Mutating a minibinder against MmsB

The target is the bacterial protein MmsB: MKIGVIGTGLMGLPIALKILEMGFKVIVYNRTTSKVEPLREAGATVAGTPQGLITASDCILLMLTNQEAIESVLFRSEFQSILSGKTIISMGTISPTESKNIQKEIIKAGGNYLEAPVLGSIPEAKSGKLQIMVGSTEAQFKQWFHVLQPLGEPKYIGEVGSASALKLALNQLIASLTTAFALSLNFVQGQGVDIELFMEILRKSALYAPTFDKKLQRMLEENYQNPNFPTKHLLKDTNLFLQEAKSMGLNVSSLEGVRAILEATQKLGKLDDDYSALFTTLKP

The starting minibinder is: DIDNLLDILKALVSYLQRAKEEAKNGDDDDDGGDSGSSKEEDLQWIAKIEEYIEDLIARLEEMMEKGGASDDQIARLEALKEKFEEIIAQ

Modelled complex:
């Protein structure tokens, strides 16, 4: 079985390396060609085009940032015949609406589609401990379980759209919890309260989330380089959530405030830094 | 499998050496070509490869301790660790 991986950036690299480690034949493609080189060294075949990768693969994993990137590699007119009989698994974060539209176009071309967004970042990908939320038919989930299981814990969520919705809901929590924590931390510092005491009390309370400690050191040191999750990606996911939630008639007023903080963080030149950089944006 | 992980580790260490050399000379190739990345992005990418190598070494050491390893496997890991340390010291 030959596994294609399109998108070998921060998350795609460890995913592709894990698949190689398990002894699969791996074919890789990335728009930025320098980012396939570690995989070529590790024994992956490098495709010169998305078309070549699709033709040579049985199953194609997409680790791409948005719908436009997915469409650019799948839905050019010259590609439609090569999708017939192929299985596409989209692991990036897109909206339920975007995912359903992609599914429709892939089925129209004679292919098969699953969505499998992940919870976890680069460390979980390296260790094969991602939570993998799968939106598909139950038959497809069972059929492709053996490809996903090395990467973590695949969980069947429901039909296409259900896992993408769950992922956006979780990323809304990431953005909102971290912004709230960062604001409280700035307040505590400005009042001269001992940070160690603040964290000790917080950790023993029902308010605590482990993500507070995961980001604390970056915030205290103001060291946001070498991101695990860039600001630009969390802002994109926040915008996708807002679009879907508004169409449902949900009140999104609190998240609009969080989005404004992320936009200001981008304006400070921190779009490529870890999203915890929003701590600096909240400073007076 | 220890041997597969040692092969991956060797590949990543070899890649890191070339990537660090290219990053030092990156402005020589910025003649209007579209590489798709900046020098800062290249350095951040290199840092992520270094972290992956460190994690892989730690994982190999744990596997060898728990499951045992041949003298050849131990020698391979120690040689790659020494080469990695030389690269990051540059």
């Amino acid at each position: 079985m030959k596994i294609g991986v399109i998108g070998t950036g921060l998350m795609g690299l460890p995913i592709a390396l894990k698949i190689l480690e398990m002894g699969f034949k791996v074919i890789v493609y990335n728009r930025t060609t320098s980012k396939v080189e570690p995989l070529r060294e590790a024994g992956a075949t490098v495709a010169g085009t998305p078309q070549g990768l699709i033709t040579a693969s049985d199953c194609i994993l997409l680790m791409l940032t948005n719908q436009e990137a997915i469409e650019s590699v799948l839905f050019r007119s010259e590609f439609q015949s090569i999708l017939s009989g192929k299985t596409i698994i989209s692991m990036g974060t897109i909206s339920p609406t975007e995912s359903k539209n992609i599914q429709k176009e892939i089925i129209k071309a004679g292919g098969n589609y699953l969505e499998a967004p992940v919870l976890g970042s680069i460390p979980e990908a390296k260790s094969g401990k991602l939570q993998i939320m799968v939106g598909s038919t139950e038959a497809q989930f069972k059929q492709w379980f053996h490809v996903l299981q090395p990467l973590g814990e695949p969980k069947y969520i429901g039909e296409v759209g259900s896992a993408s919705a769950l992922k956006l809901a979780l990323n809304q929590l990431i953005a909102s919890l971290t912004t709230a924590f960062a604001l409280s931390l700035n307040f505590v510092q400005g009042q001269g309260v001992d940070i160690e005491l603040f964290m000790e009390i917080l950790r023993k309370s029902a308010l605590y989330a482990p993500t507070f400690d995961k980001k604390l050191q970056r915030m205290l040191e103001e060291n946001y380089q070498n991101p695990n999750f860039p600001t630009k990606h969390l802002l994109k996911d926040t915008n996708l959530f807002l679009q879907e939630a508004k169409s449902m008639g949900l009140n999104v007023s609190s998240l609009e405030g969080v989005r404004a903080i992320l936009e200001a963080t981008q304006k400070l030149g921190k779009l490529d830094d870890d999203y915890s950089a929003l701590f600096t944006t909240l400073k007076p | 499998d220890i041997d597969n992980l040692l092969d991956i580790l060797k590949a990543l260490v070899s890649y890191l050496q070339r990537a660090k050399e290219e990053a030092k000379n990156g402005d020589d190739d910025d003649d209007g070509g579209d590489s798709g990345s900046s020098k800062e992005e290249d350095l951040q990418w290199i840092a992520k490869i270094e972290e992956y190598i460190e994690d892989l070494i730690a994982r190999l050491e744990e596997m060898m301790e728990k499951g045992g390893a041949s003298d050849d496997q131990i020698a391979r890991l120690e040689a790659l660790k020494e080469k990695f340390e030389e690269i990051i010291a540059q």

All structures and binding changes here are a model's predictions, not measurements.

Q: Is Trp45→Tyr, in the binder's second helix, predicted to be deleterious to binding?

A: Yes, severely. Like tryptophan, tyrosine lies against the target's Gly9, Leu13 and Lys35, and it adds a hydrogen bond to the target's Thr8 backbone. These contacts do not explain the loss. The starting design remains the baseline.

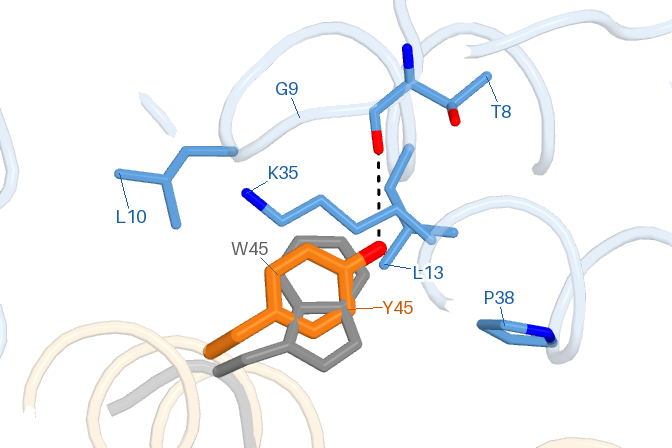
Trp45→Tyr near target Thr8, Leu13 and Lys35, with the old side chain gray, the new one orange and target residues blue. Here and below, any dashes link polar atoms that lie close in one sampled model; the description keeps to bonds found in a majority of the models.

Q: Should I expect Asp1→Ser/Ala11→Gly/Ser35→Asp/Asp55→Ser to leave binding intact, or change it?

A: Expect a change for the better. Position 1 stays free, while Asp35, in a loop, settles against target Thr32. Gly11 only grazes target Glu41 and Ala42, where alanine packed, and Ser55 gives up a salt bridge to target Lys126. The binder's Ile8, Leu12 and Tyr15 gain contacts, so the first helix may sit more snugly, though no single mutation can be credited. All four enter the baseline.

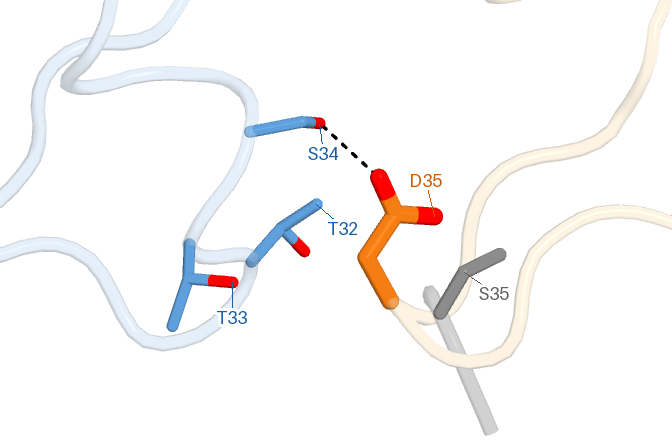
Ser35→Asp beside target Thr32, Thr33 and Ser34.

Q: What's the likely effect of Lys48→Phe?

A: Likely a gain in binding. This second-helix lysine touches target Leu10 and hydrogen-bonds to target Asn226. Phenylalanine instead nestles among the target's Leu13, Pro14, Ile122 and Lys126. That largely nonpolar surface probably suits a ring better than a charged group. Phe48 joins the baseline.

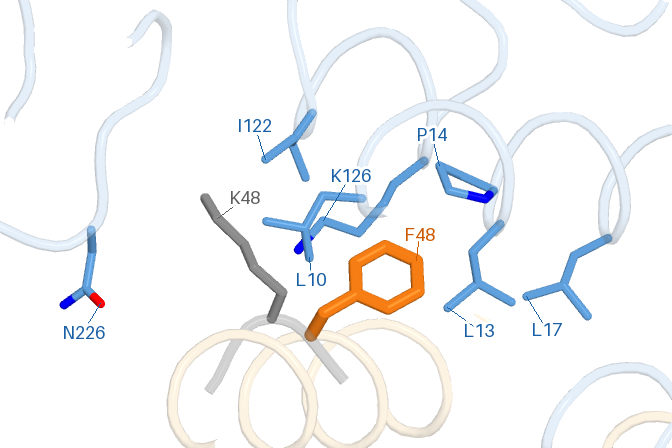
Lys48→Phe among target Leu13, Pro14, Ile122, Lys126 and Asn226.

Q: If I may ask, does Asn4→Ile reduce the binder's predicted hold on the target?

A: No, the modelled hold is essentially unaffected. Early in the first helix, asparagine hydrogen-bonds to the backbone of target Leu20 and Glu21. Isoleucine cannot, but rests against Glu21, perhaps an even trade. The baseline keeps Asn4.

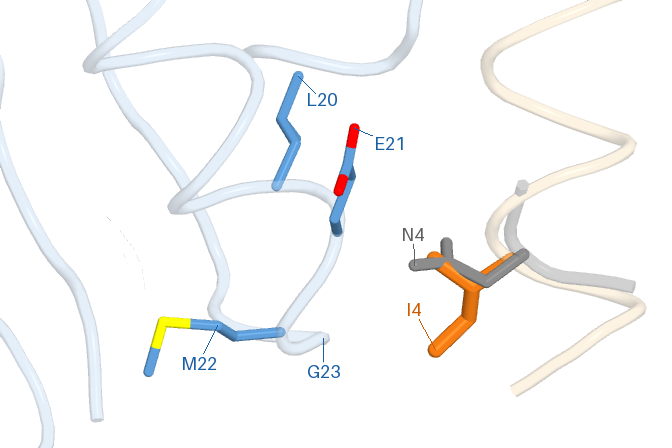
Asn4→Ile beside target Leu20 and Glu21.

Q: Suppose someone swaps in Leu12→Ala/Tyr15→Arg/Arg18→Lys/Glu41→Trp. Would that be a predicted upgrade?

A: No, a steep downgrade. In the baseline, Leu12 meets target Leu17, Pro38 and Ala42, Tyr15 covers target Glu37, Pro38 and Glu41, and Arg18 pairs with that same Glu41. The binder's own Glu41 has no steady partner. The variant cannot be placed reliably, so its contacts are unknown. Losing the first helix's nonpolar packing is a plausible cause, and the set is dropped.

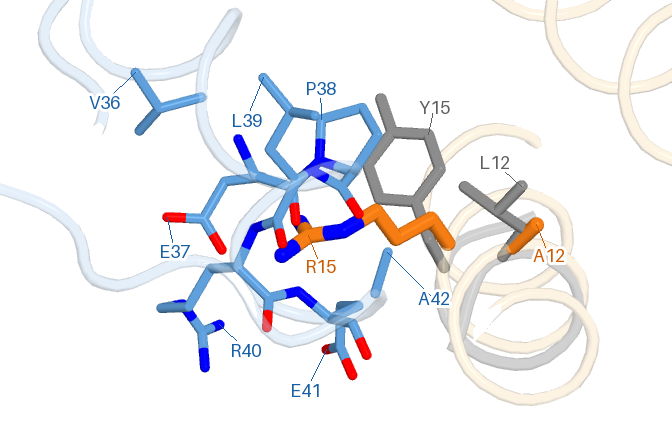
Tyr15→Arg/Leu12→Ala, laid onto the earlier design's pose, near target Glu37, Pro38, Glu41 and Ala42.

Q: What happens to predicted binding if we go with Asp35→Tyr/Glu41→Tyr/Glu51→Tyr/Tyr52→Met?

A: It is predicted to weaken. Tyr35 finds no lasting partner, while Tyr41 reaches target Lys35. Tyr51 trades a salt bridge with target Lys126 for packing there and on Ile122. Met52 touches target Leu13, Pro14 and Lys126, but loses tyrosine's contact with Leu17 and hydrogen bond to Glu21. The binder's Leu12 also loses packing. The new contacts apparently fail to compensate, and the baseline stands.

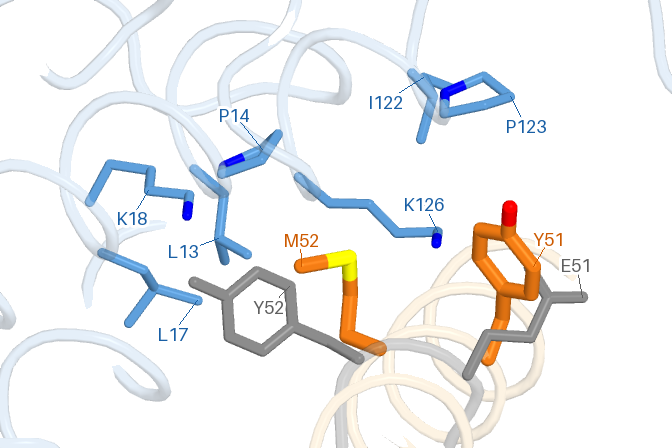
Tyr52→Met/Glu51→Tyr near target Pro14, Leu17, Ile122 and Lys126.

Q: Is Asn4→Arg deleterious to binding in the model?

A: No, it is predicted to be neutral. Arginine lies along target Glu21 and Gly23 without asparagine's backbone hydrogen bonds. As with isoleucine, those bonds seem dispensable. The baseline is unchanged.

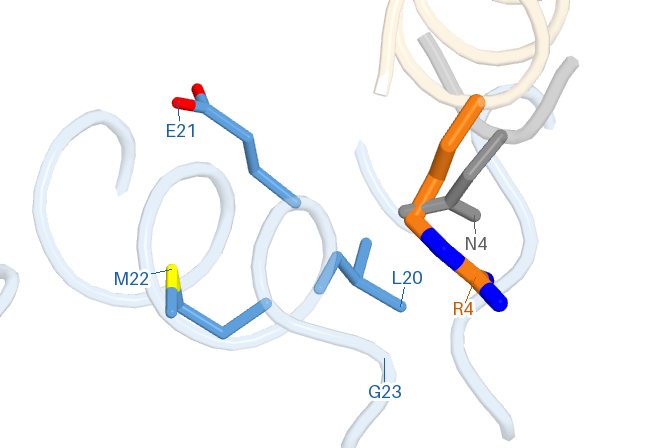
Asn4→Arg beside target Glu21 and Gly23.

Q: Should I expect Gly11→Lys/Glu41→Gln/Trp45→Gln/Phe48→Ile to preserve binding, or alter it?

A: Expect it to alter for the worse. Lys11 leans on target Glu41 and Ala42, and Gln41 hydrogen-bonds to target Lys35. However, Gln45 keeps only target Pro38 from tryptophan's broad footprint, and Ile48 touches target Leu10 and Ile122 while leaving Leu13, Pro14 and Lys126. Thinner nonpolar coverage may be responsible, but this step isolates no mutation. None is kept.

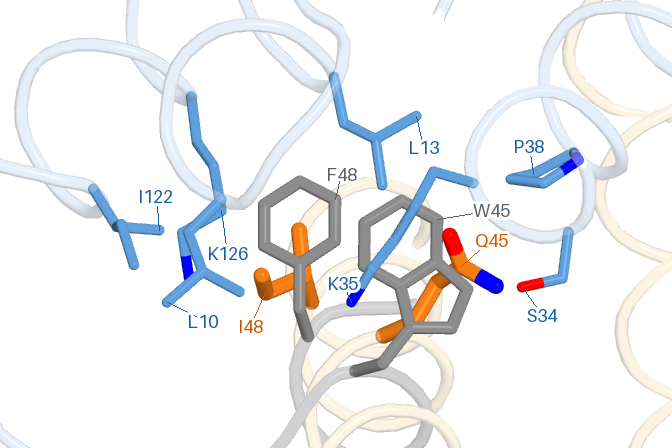
Phe48→Ile/Trp45→Gln near target Leu10, Leu13, Pro38 and Ile122.

Q: What's the likely effect of Asp27→Lys/Asp34→Lys/Asp35→Asn/Ser37→Gln?

A: Likely no real change in binding. These positions, at the end of the first helix and in the following loop, have no lasting target contact before or after. That probably explains why even reversing charges matters little. The baseline stays.

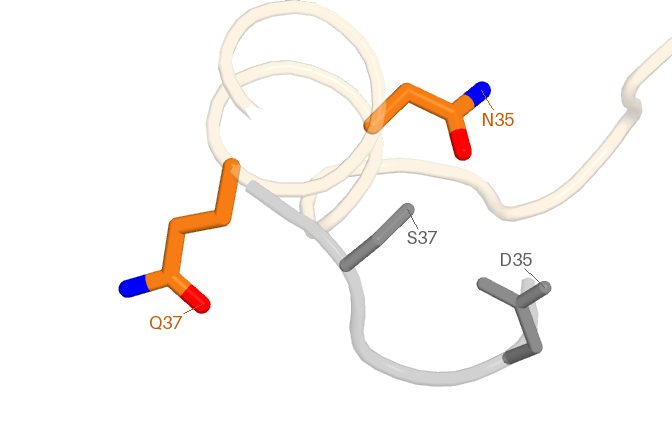
Asp35→Asn/Ser37→Gln, with the old binder laid onto the new pose and no target residue close enough to draw.

Q: Would you mind telling me whether Glu40→Ile loosens the predicted hold?

A: No, the computed hold is about the same. This second-helix glutamate merely brushes target Gln225, and isoleucine makes no steady contact, so there seems little to lose. Glu40 stays.

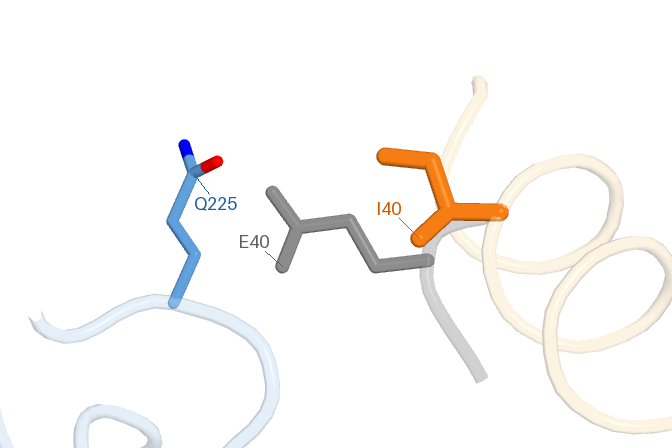
Glu40→Ile near target Gln225.

Q: Suppose someone tries Gly11→Ser/Leu12→Val/Ser14→Asn/Glu51→Asp. Would predicted binding be upgraded?

A: No, the model sharply downgrades it and finds no convincing placement for the binder. In the baseline, Gly11 and Ser14 hardly touch the target, whereas Leu12 packs against it and Glu51 pairs with its Lys126. The shorter valine and aspartate might fall short of their partners, but that is conjecture. The set is discarded.

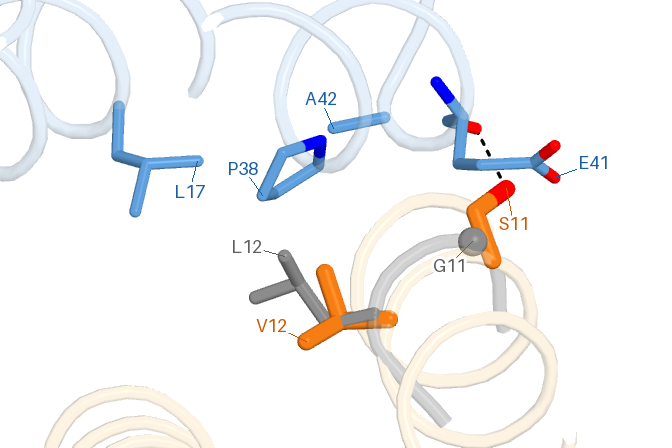
Leu12→Val/Gly11→Ser near target Leu17, Pro38, Glu41 and Ala42.

Q: What happens to binding in the model with Gln44→Ile?

A: Nothing really; the prediction is roughly unchanged. From the second helix, glutamine touches target Leu10 and Asn226. Isoleucine keeps only Leu10, a suitably nonpolar partner, which suggests the Asn226 contact adds little. The baseline retains Gln44.

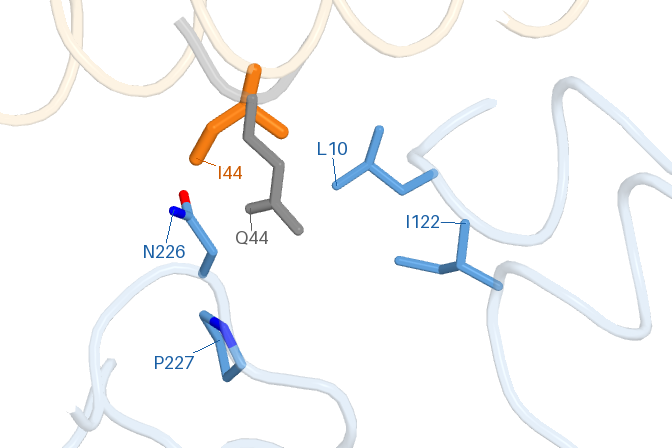
Gln44→Ile near target Leu10 and Asn226.

Q: Is Glu40→His predicted to harm binding?

A: No, it is neutral in the model. Histidine packs against target Gln225 and hydrogen-bonds to it, where glutamate scarcely reaches. A bond at the interface's edge may gain little over bonding to water. The baseline is unchanged.

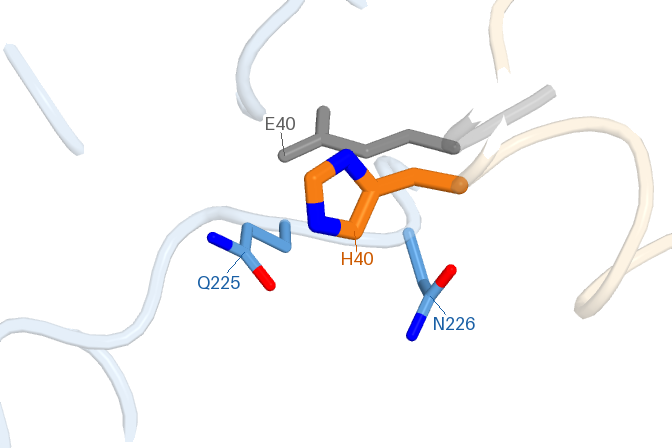
Glu40→His beside target Gln225 and Asn226.

Q: Should I expect Ile8→Val/Leu12→Ile/Arg18→Tyr/Tyr52→Phe to leave binding as it is, or shift it?

A: Expect a large shift for the worse. Val8 loses its packing on target Leu20 and Glu21, Ile12 loses target Ala42, and Tyr18 forfeits the salt bridge to target Glu41. Phe52 keeps its ring on target Leu17 and Lys126 but lacks the hydroxyl that bonds to Glu21. Several modest losses may add up, and the set is dropped.

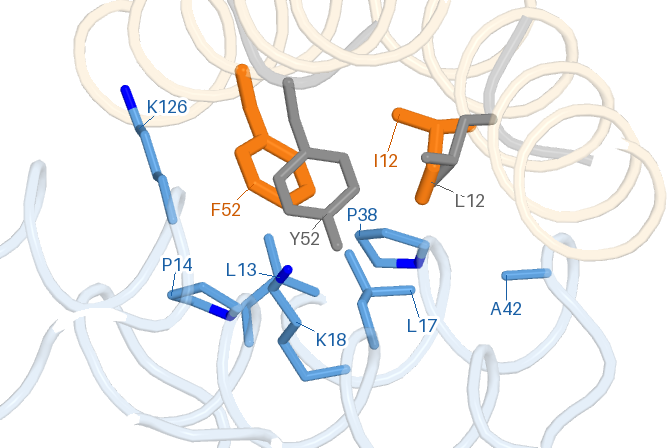
Tyr52→Phe/Leu12→Ile near target Leu17, Pro38, Ala42 and Lys126.

Q: What's the likely effect of Tyr52→Arg?

A: Likely a large loss in binding. Arginine still touches target Leu17, forms a salt bridge with Glu21 and bonds to the Lys126 backbone. But it loses tyrosine's packing on Lys126 and brings positive charge close to target Lys18, which together may outweigh the gains. Tyr52 stays.

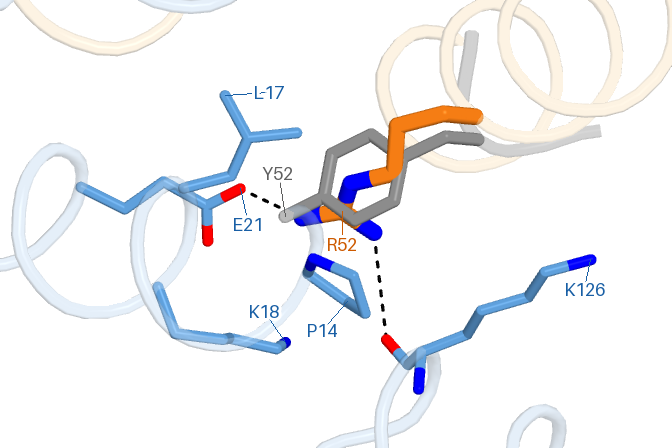
Tyr52→Arg among target Leu17, Lys18, Glu21 and Lys126.

Q: I hope you don't mind my asking, but does Trp45→Asp reduce the predicted hold?

A: No, the modelled hold hardly moves. Tryptophan's packing on target Gly9, Leu10, Leu13, Lys35 and Pro38 gives way to a salt bridge with Lys35. Charge pairing may compensate, though the contacts do not explain why aspartate is tolerated here while tyrosine fares so badly in the starting design. The baseline keeps Trp45.

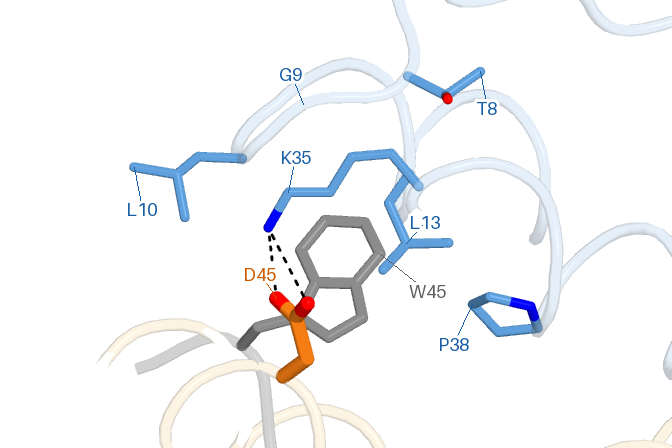
Trp45→Asp near target Leu10, Leu13, Lys35 and Pro38.

The best design carries Asp1→Ser/Ala11→Gly/Ser35→Asp/Lys48→Phe/Asp55→Ser and is predicted, with a confidently modelled interface, to bind far better than the start: SIDNLLDILKGLVSYLQRAKEEAKNGDDDDDGGDDGSSKEEDLQWIAFIEEYIESLIARLEEMMEKGGASDDQIARLEALKEKFEEIIAQ

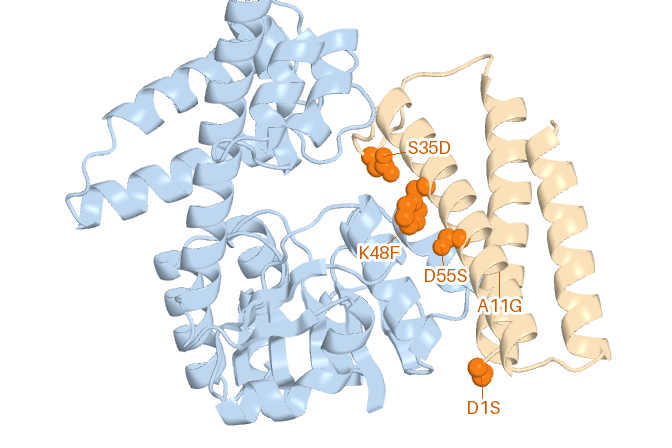
The final complex, with the target pale blue, the binder pale orange and side chains that differ from the start as orange spheres.

The predictions favor two helices covering MmsB's nonpolar patch, with polar partners around it. The clearest preferences are on the binder's second helix: phenylalanine over lysine at 48, against target Leu13, Pro14 and Ile122, and tyrosine over arginine at 52, against target Leu17 and Glu21. Position 45 accepts tryptophan or aspartate, while tyrosine looks best avoided.

On the first helix, the predictions favor keeping nonpolar Ile8 and Leu12 and aromatic Tyr15. Every variant replacing Leu12 fares far worse, though always alongside other mutations. The binder's Arg18, Glu51 and Arg59 supply opposite charges to the target's Glu41, Lys126 and Glu21 respectively, but their individual worth is untested.

Binder positions 4, 40 and 44 and the loop between the helices tolerate change, and an extra hydrogen bond alone promises little. The predictions discourage trimming the first helix's nonpolar side chains or putting positive charge at 52, beside the target's Lys18.